# Mutating a nanobody against an actinomycete HTH HARE-type domain

A lone tryptophan, set in an alanine-rich helix, was the most distinctive residue of the site studied here. The target was an HTH HARE-type domain-containing protein from Actinomycetes, possibly a single domain of it, and the binder was a 118-residue nanobody.

Target sequence: MSAPDLNPNPDPNAAAAWMAARIEERGWLPQDLAVQHIAKHFGKDLTYTNESGNPAISRKVLAAFRQLTEGTVIWERGAKEWRRRPRDPAARQSD

Starting nanobody: QVQLVESGGGLVQAGGSLRLSCAASGSISGLNLMGWYRQAPGKQRDFLAVITLLGLSLYADSVKGRFTISRDNAKNTAYLQMNSLKVEDTAVYYCAAETFSGGSFAYWGQGTQVTVSS

Co-folded model of the target and the binder:
């Protein structure tokens, strides 16, 4: 019969949670995979075209993601991906 | 198929507390995200909180400091502790859950009514 109105609006918090959950499961998340997944499954208004002409994740989603993952995730600039923060300090000490 | 069943709603005076539960059952393999939303009459559904499998959590600003989400992974159950309740917290509260196979929250409970009287 009539269902309650559960039509979800674009939800930057849900998209950010998906990003965090993906890293928990896989250990890493490429930025280009994330932006395509968010546009397809959470809505294109959570992405934008940056100054280089490339798709990018909205600032609202990234702010929620940084808050959610505070201190547990690092950005790898060369690979353009987020990863679980390594817990072995020997890899960082190198000496 | 995943079923989500909310419980713990009811009538409470302003300033009071309630604890909501959301038990997940069925084919729950890969259920990584659980969250809470609410919808007041005539309004759009609002995000409240989400928790990941490993316990990372995020809150809407309107409830931060008053509401706490938690989960018991052995029971596949999420909780929403609601303190310092206000009349404007009156709404139907929905549990939501997601696996990685979909995009947005794929599973929703039927909702539980919370009514805060002055």
């Amino acid at each position: 019969m009539s269902a309650p109105d559960l039509n979800p609006n674009p939800d930057p918090n849900a998209a950010a949670a998906w990003m965090a959950a993906r890293i928990e499961e896989r250990g890493w998340l490429p930025q280009d995979l994330a932006v395509q997944h968010i546009a397809k499954h959470f809505g294109k208004d959570l992405t934008y075209t940056n100054e280089s002409g490339n798709p990018a994740i909205s600032r609202k989603v990234l702010a929620a993601f940084r808050q959610l993952t505070e201190g547990t995730v690092i950005w790898e600039r060369g690979a353009k991906e987020w990863r679980r923060r390594p817990r072995d300090p020997a890899a960082r000490q190198s000496d | 198929q995943v079923q989500l069943v909310e419980s713990g709603g009811g009538l409470v005076q302003a300033g009071g507390s309630l604890r909501l539960s959301c038990a997940a059952s069925g084919s729950i393999s890969g259920l990584n995200l659980m969250g809470w939303y609410r919808q007041a009459p005539g309004k759009q559904r609002d995000f409240l909180a989400v928790i990941t499998l490993l316990g990372l959590s995020l809150y809407a600003d309107s409830v931060k400091g008053r509401f706490t989400i938690s989960r018991d992974n052995a029971k596949n159950t999420a909780y929403l502790q609601m303190n310092s309740l206000k009349v404007e917290d009156t709404a139907v509260y929905y549990c939501a859950a997601e696996t990685f196979s979909g995009g947005s929250f794929a599973y929703w409970g039927q909702g539980t009514q919370v009514t805060v009287s002055s």

Residues were numbered sequentially along each chain, without an antibody numbering scheme. All structures were computed, and every change in binding reflects a model's assessment of the predicted interface, not a measurement.

The target's tryptophan, W18, shared its helix with N13, A14, A17, A21, E24 and E25. The site also took in an N-terminal loop and helical residues around F42 and L68. In the starting model, the nanobody's CDR1 lay against target A17 and A21, CDR2 reached E24 and the L68 patch, and CDR3 touched A14, E25 and F42. Framework residues hydrogen-bonded to target N9 and D11. Each mutant was built on and compared with the best design so far, called the parent.

## L56R + F105M

The predicted affinity of the L56R + F105M mutant fell sharply. In CDR2, L56 had rested on target L68 and T69; arginine stayed on L68 but exchanged T69 for T72. In CDR3, F105 had covered target A14, whereas methionine found no stable partner. Either a charge beside a nonpolar patch or the loss of a flat ring over alanine could have been costly.

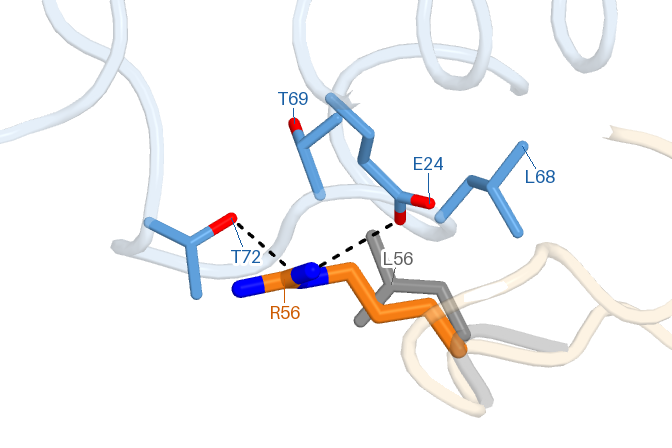
L56R near target E24, L68, T69 and T72, with the old side chain in gray, the new one in orange and target residues in blue. Dashes in these pictures mark polar contacts in a single prediction; the text follows the consensus of the predictions, so the two can differ.

## L33G

The binder with L33G underperformed the parent in the prediction. L33 of CDR1 had lain across target A17 and A21, and glycine made no lasting contact. Elsewhere, binder T52 reached target L68 and binder E98 engaged W18, while binder Q44 lost its hydrogen bond to target N9. Alanines leave a helix face low and open, so removing the side chain probably left it poorly covered.

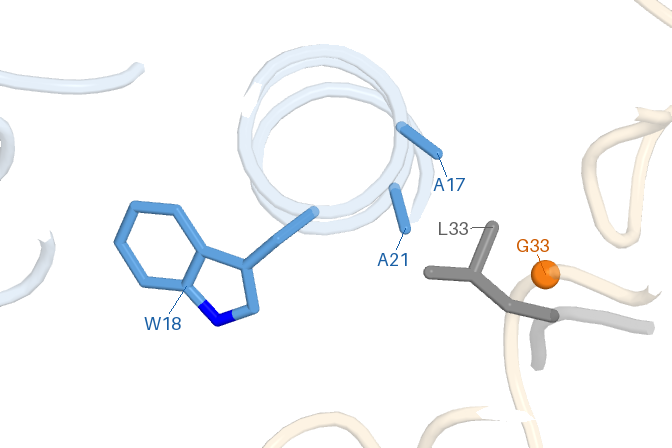
L33G beside target A17, W18 and A21.

## L33N + S104P

L33N + S104P rendered the binder more potent in its predicted binding. N33 gave up the leucine's contact with target A21 but stayed against A17 and hydrogen-bonded to its backbone, which a small alanine side chain leaves accessible. In CDR3, P104 leaned on target F42 as serine had, possibly stiffening the loop, and binder T52 gained contact with target L68. Neither mutation could be credited alone. Both were carried forward in the new parent.

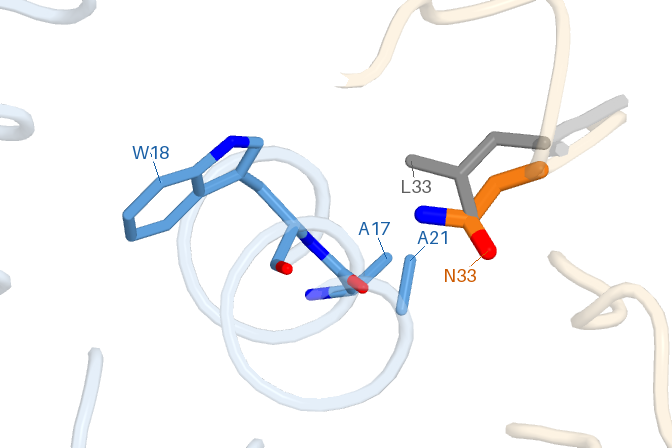
L33N beside target A17, W18 and A21.

## F100V

The F100V mutant's predicted affinity was maintained. F100 of CDR3 had lain against target E25. Valine instead touched target A21 and R22, and its backbone hydrogen-bonded to W18. The exchange appeared roughly even, suggesting that the ring was dispensable, and the parent was retained.

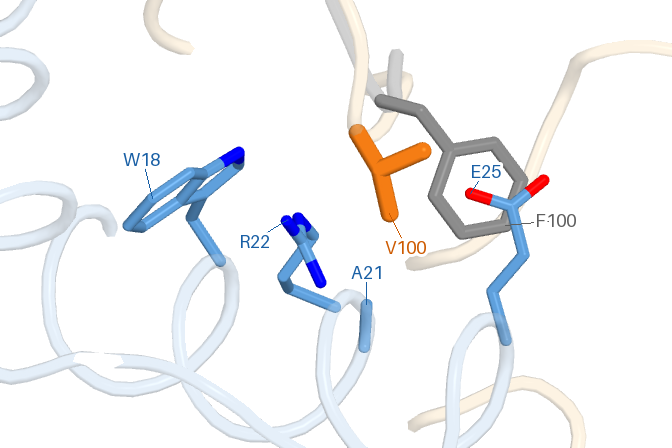
F100V with target W18, A21, R22 and E25.

## T52N + F105M

The binder with T52N + F105M was predicted to underperform the parent by a wide margin. T52 of CDR2 had hydrogen-bonded to target E24 while touching L68, and binder F105 had covered target A14. The mutant could not be placed reliably, so its contacts were unknown. Asparagine lacks threonine's methyl group and may have suited this mixed surface poorly. However, F105M had now featured in two severe losses, which cast suspicion on it without isolating it.

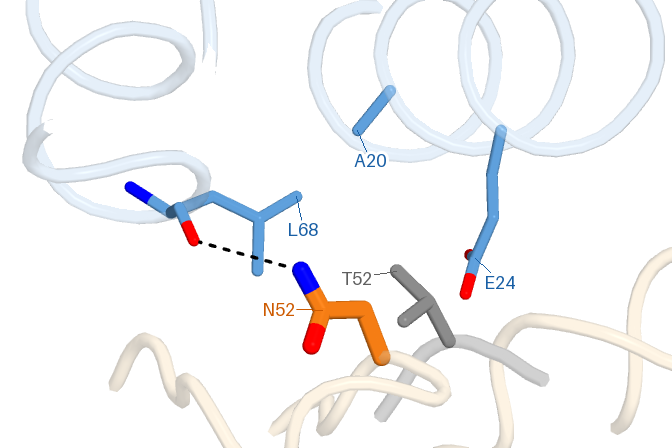
T52N near target A20, E24 and L68.

## L58F + P104V

L58F + P104V made the binder a weaker predicted partner for the target. In CDR2, F58 met the same target residues as leucine had: N13, A64, Q67 and L68. Binder V104 kept target F42 and added H41, and the backbone hydrogen bond to target H37 passed from binder G102 to G103. These contacts did not explain the decline, although a bulkier residue at 58 or a looser CDR3 might have contributed.

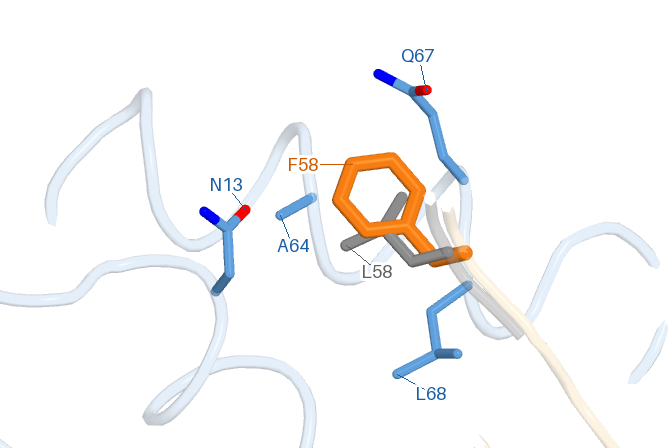
L58F among target N13, A64, Q67 and L68.

## N32T + G102V

Computed affinity held steady in the N32T + G102V mutant. N32 of CDR1 had rested on target A21, which threonine only grazed, and V102 in CDR3 lost the glycine's backbone hydrogen bond to target H37. Binder Y94 gained contact with target P4, as did binder P104 with target H41. Either the losses were minor or the gains offset them, and the parent was unchanged.

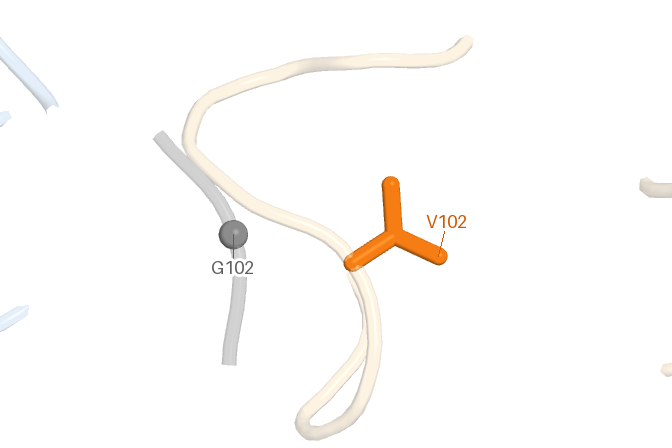
G102V, with no target residue near enough to be drawn.

## G102V

The binder with G102V alone matched the parent in predicted binding. The backbone hydrogen bond to target H37 again disappeared, and valine formed no persistent contact. With nothing gained in compensation, that bond seemed to have contributed little. The mutation was not kept.

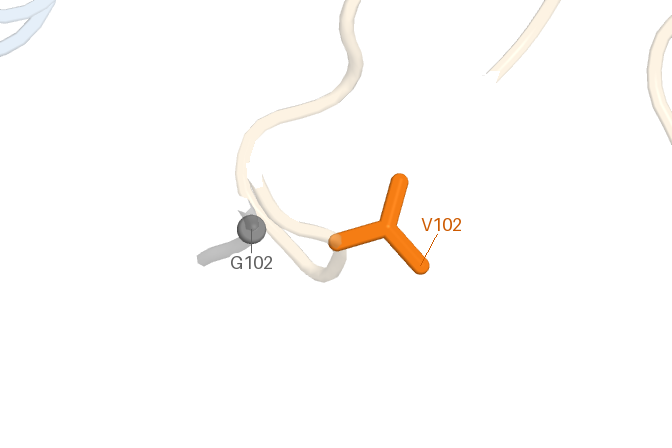
G102V as a single mutation, with no target residue within drawing range.

## L53V + P104A

L53V + P104A left the binder neither more nor less potent in the model. Position 53 of CDR2 hydrogen-bonded to target E24 through its backbone, which valine did as readily as leucine. Binder A104 replaced proline against target F42. A small nonpolar side chain apparently sufficed there, arguing against a strict need for proline's rigidity. Neither mutation was adopted.

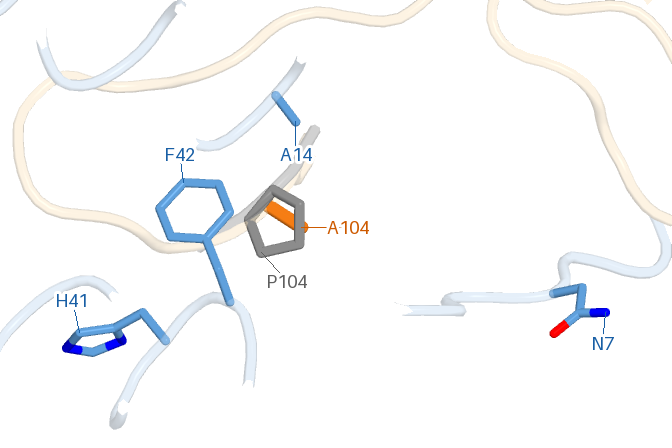
P104A with target N7, A14, H41 and F42.

## N33D

Predicted affinity dropped steeply for the N33D mutant. Binder N33 had sat against target A17 and hydrogen-bonded to its backbone; with aspartate, no dependable binding arrangement emerged. The two side chains are almost identical in shape, but aspartate is charged and cannot donate a hydrogen bond to a backbone carbonyl. Since leucine had been tolerated here, burying a negative charge against the helix was probably more damaging than losing the bond.

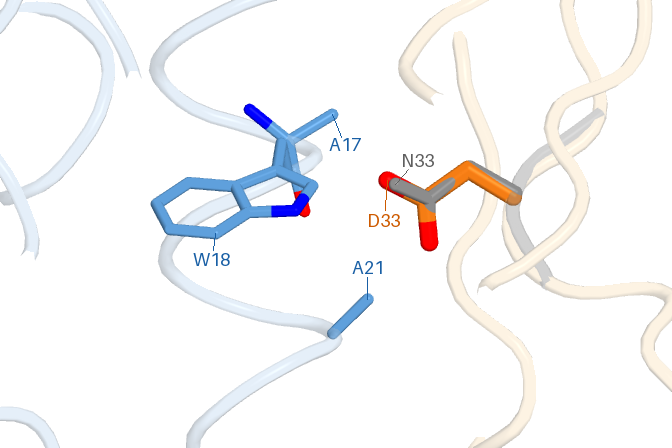
N33D laid onto the parent's pose, beside target A17, W18 and A21.

## L53P

The binder with L53P was computed to bind about as well as the parent. Proline, which has no backbone NH, lost the leucine's hydrogen bond to target E24 and only brushed A21 and E24. Binder T52 and L54 also bonded to that glutamate in the parent, which may have made the bond from 53 redundant. Leucine was retained.

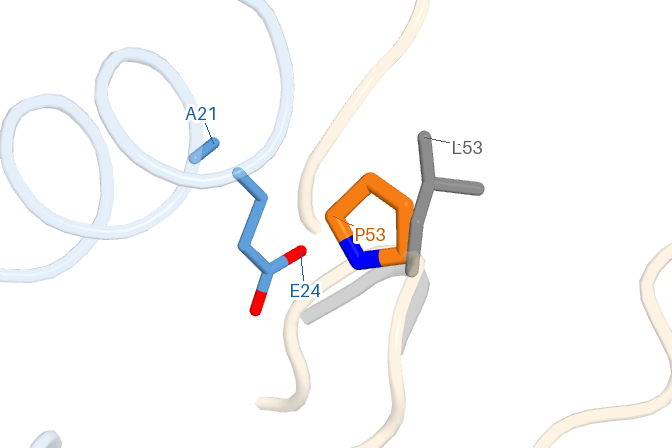
L53P near target A21 and E24.

## G103Y

G103Y made no appreciable difference to predicted potency. G103 of CDR3 had skirted target H41 and F42, and tyrosine was similarly marginal against A3 and H41. The binder shifted on the target, and its P104 came against target H41. The large ring seemed to be accommodated without finding a pocket, and it was not carried forward.

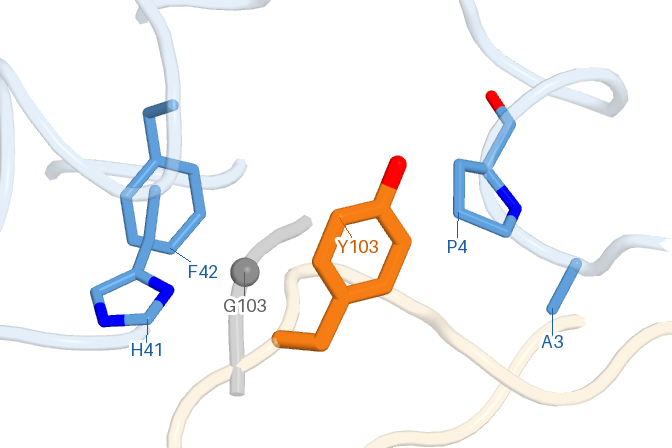
G103Y with target A3, P4, H41 and F42.

## L53Y

The L53Y mutant's modelled affinity stayed at the parent's level. Tyrosine lost the backbone hydrogen bond to target E24 and made only glancing contact with it. Valine, proline and tyrosine had now all been tolerated, suggesting that this side chain lay largely outside the interface. The parent stood.

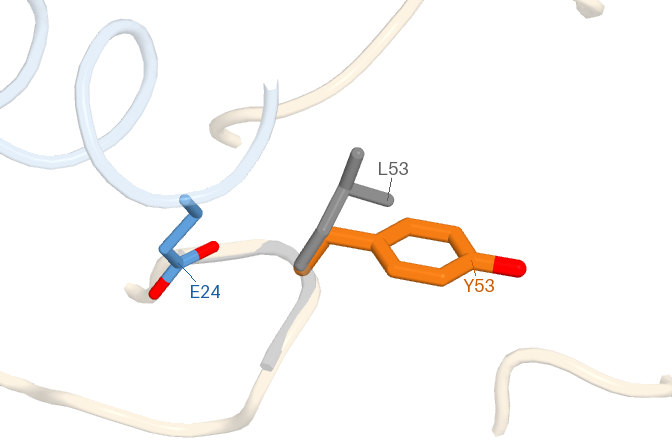
L53Y beside target E24.

## L54A + G103S

The binder with L54A + G103S equalled the parent in the prediction. In CDR2, A54 preserved both the leucine's contact with target E24 and its backbone hydrogen bond, so the longer side chain appeared unnecessary. Binder S103 remained peripheral near target H41, which binder P104 again reached. Neither mutation was kept.

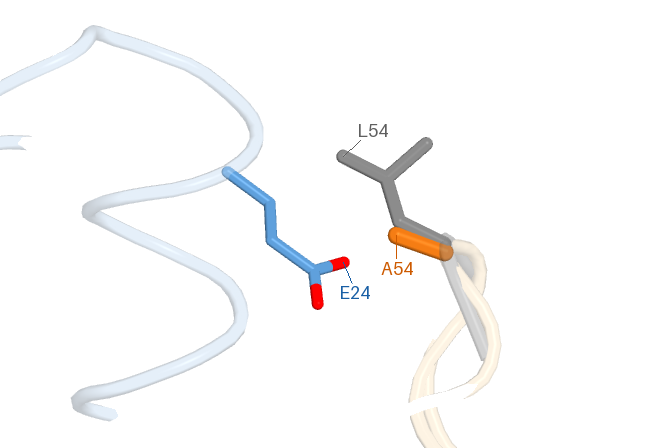
L54A beside target E24.

## L58K + G102M

L58K + G102M rendered the binder less potent by prediction. Binder K58 hydrogen-bonded to target N13 and Q67 and still lay along A64 and L68, but binder V50 lost contact with target A17. Binder M102 gave up the bond to target H37. Because G102V had lost that bond harmlessly, lysine was the likelier cause, although it was not tested alone. Its polar contacts may not have repaid the loss of leucine's compact fit.

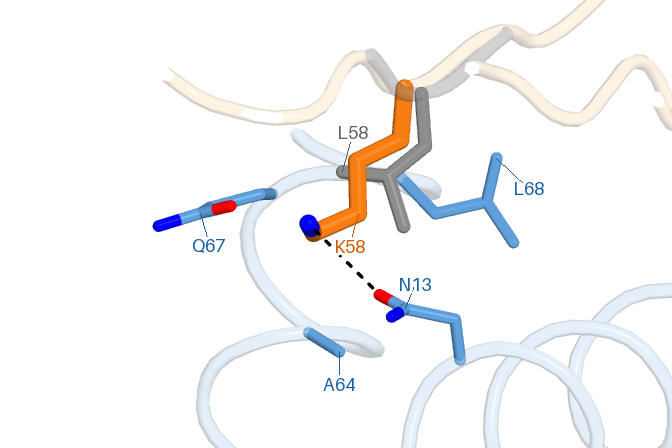
L58K among target N13, A64, Q67 and L68.

## E98A

The E98A mutant's predicted affinity increased. E98 of CDR3 had hovered near target A14, A17, W18 and F42 without engaging them firmly, and alanine made no sustained contact. Binder P104 gained target H41, but that had also happened in neutral mutants. The benefit more plausibly came from removing a carboxylate that was partly shielded from water by a nonpolar surface, with no positive partner. This mutant became the parent.

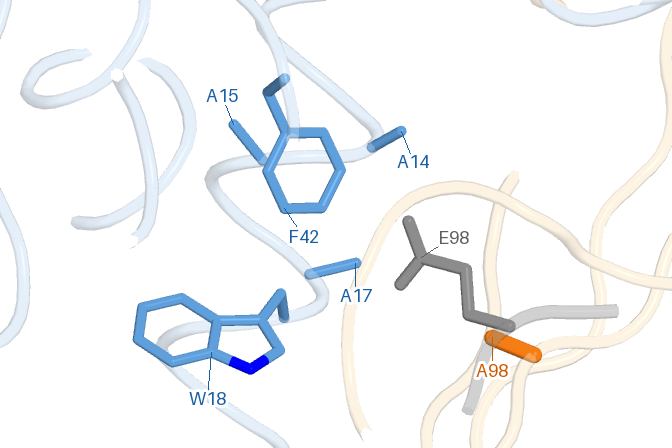
E98A facing target A14, A15, A17, W18 and F42.

## L53F + P104F

The binder with L53F + P104F fell short of the new parent in predicted binding. F53, like leucine in this parent, scarcely reached target E24. Binder P104 had nestled against target N7, H41 and F42; phenylalanine kept F42 but traded the others for D11 and A14, while binder F100 gained target A21. Given the tolerance of position 53, excess bulk at 104 was the more probable, though unproven, cause.

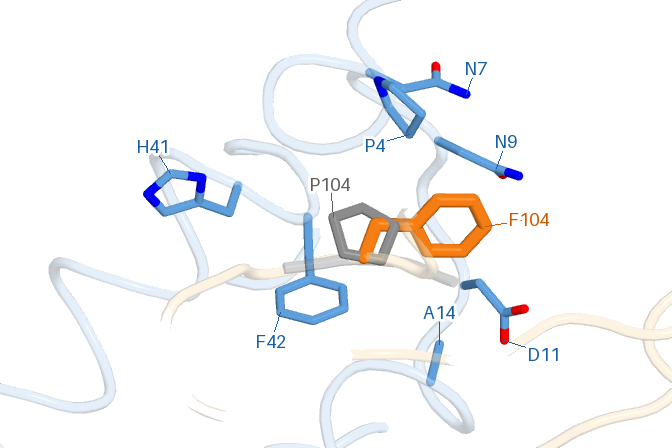
P104F with target N7, D11, A14, H41 and F42.

## N32Q + L56D

N32Q + L56D lowered the binder's predicted potency. Binder Q32 retained only a trace of the asparagine's contact with target A21. Binder D56 kept target L68 and hydrogen-bonded to T72, but lost T69 and brought a negative charge close to E24. Loosening the A21 contact had been tolerated with N32T, so repulsion and poorer nonpolar coverage at 56 were the likelier explanation.

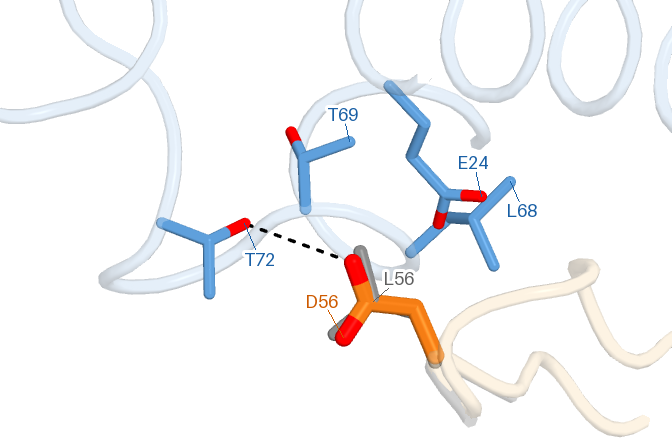
L56D near target E24, L68, T69 and T72.

## S57T

The S57T mutant's predicted affinity was essentially unchanged. S57 of CDR2 had lightly touched target L68, and threonine was equally tenuous against Q67 and L68. The added methyl group apparently found little to cover, and the parent was retained.

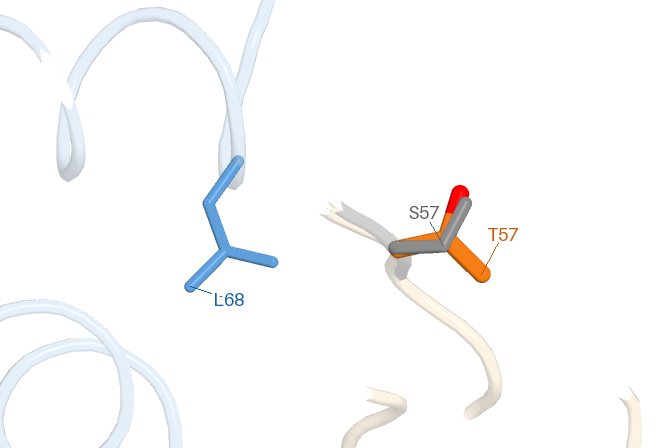
S57T beside target L68.

## The resulting design

The best design overall carried L33N + E98A + S104P. It was predicted to bind far better than the starting nanobody, with a confidently modelled interface.

Final nanobody: QVQLVESGGGLVQAGGSLRLSCAASGSISGLNNMGWYRQAPGKQRDFLAVITLLGLSLYADSVKGRFTISRDNAKNTAYLQMNSLKVEDTAVYYCAAATFSGGPFAYWGQGTQVTVSS

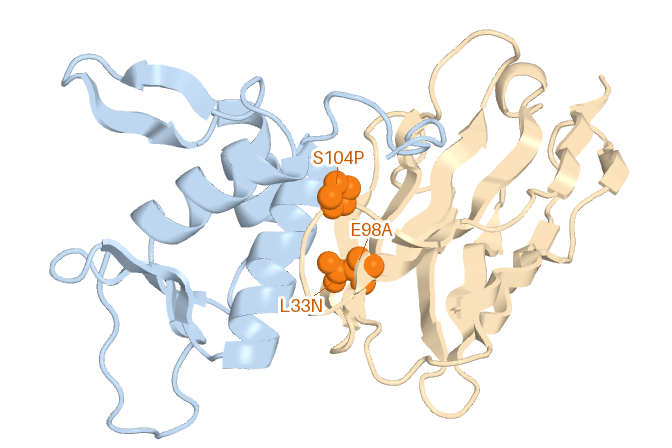
The whole final complex, with the target in pale blue, the binder in pale orange and the side chains that differ from the start as orange spheres.

## What the target wanted from a binder

The predictions favored uncharged residues against the alanine-rich helix. Binder position 33 needed a neutral side chain that covered target A17, and the best designs used asparagine, which also bonded to the backbone. At binder 98, facing target W18, alanine was preferred to glutamate. Binder F105 over target A14 appeared worth preserving, although it was never changed alone.

In CDR2, the models favored keeping T52, which bonded to target E24, and the leucines at 56 and 58 on the L68 patch. At binder 104, they favored a compact residue, such as proline or alanine, against target F42. These preferences all rested on paired mutations. Framework residues Y37, Q44, R45, F47 and W108 met the target between L6 and N13 but were untested. Binder positions 32, 53, 54, 57, 100, 102 and 103 tolerated substitution without predicted gain.

The predictions weighed most clearly against glycine or aspartate at binder 33 and an acidic side chain at 98. More tentatively, they disfavored charge at 56, lysine or phenylalanine at 58, a large ring at 104 and methionine at 105.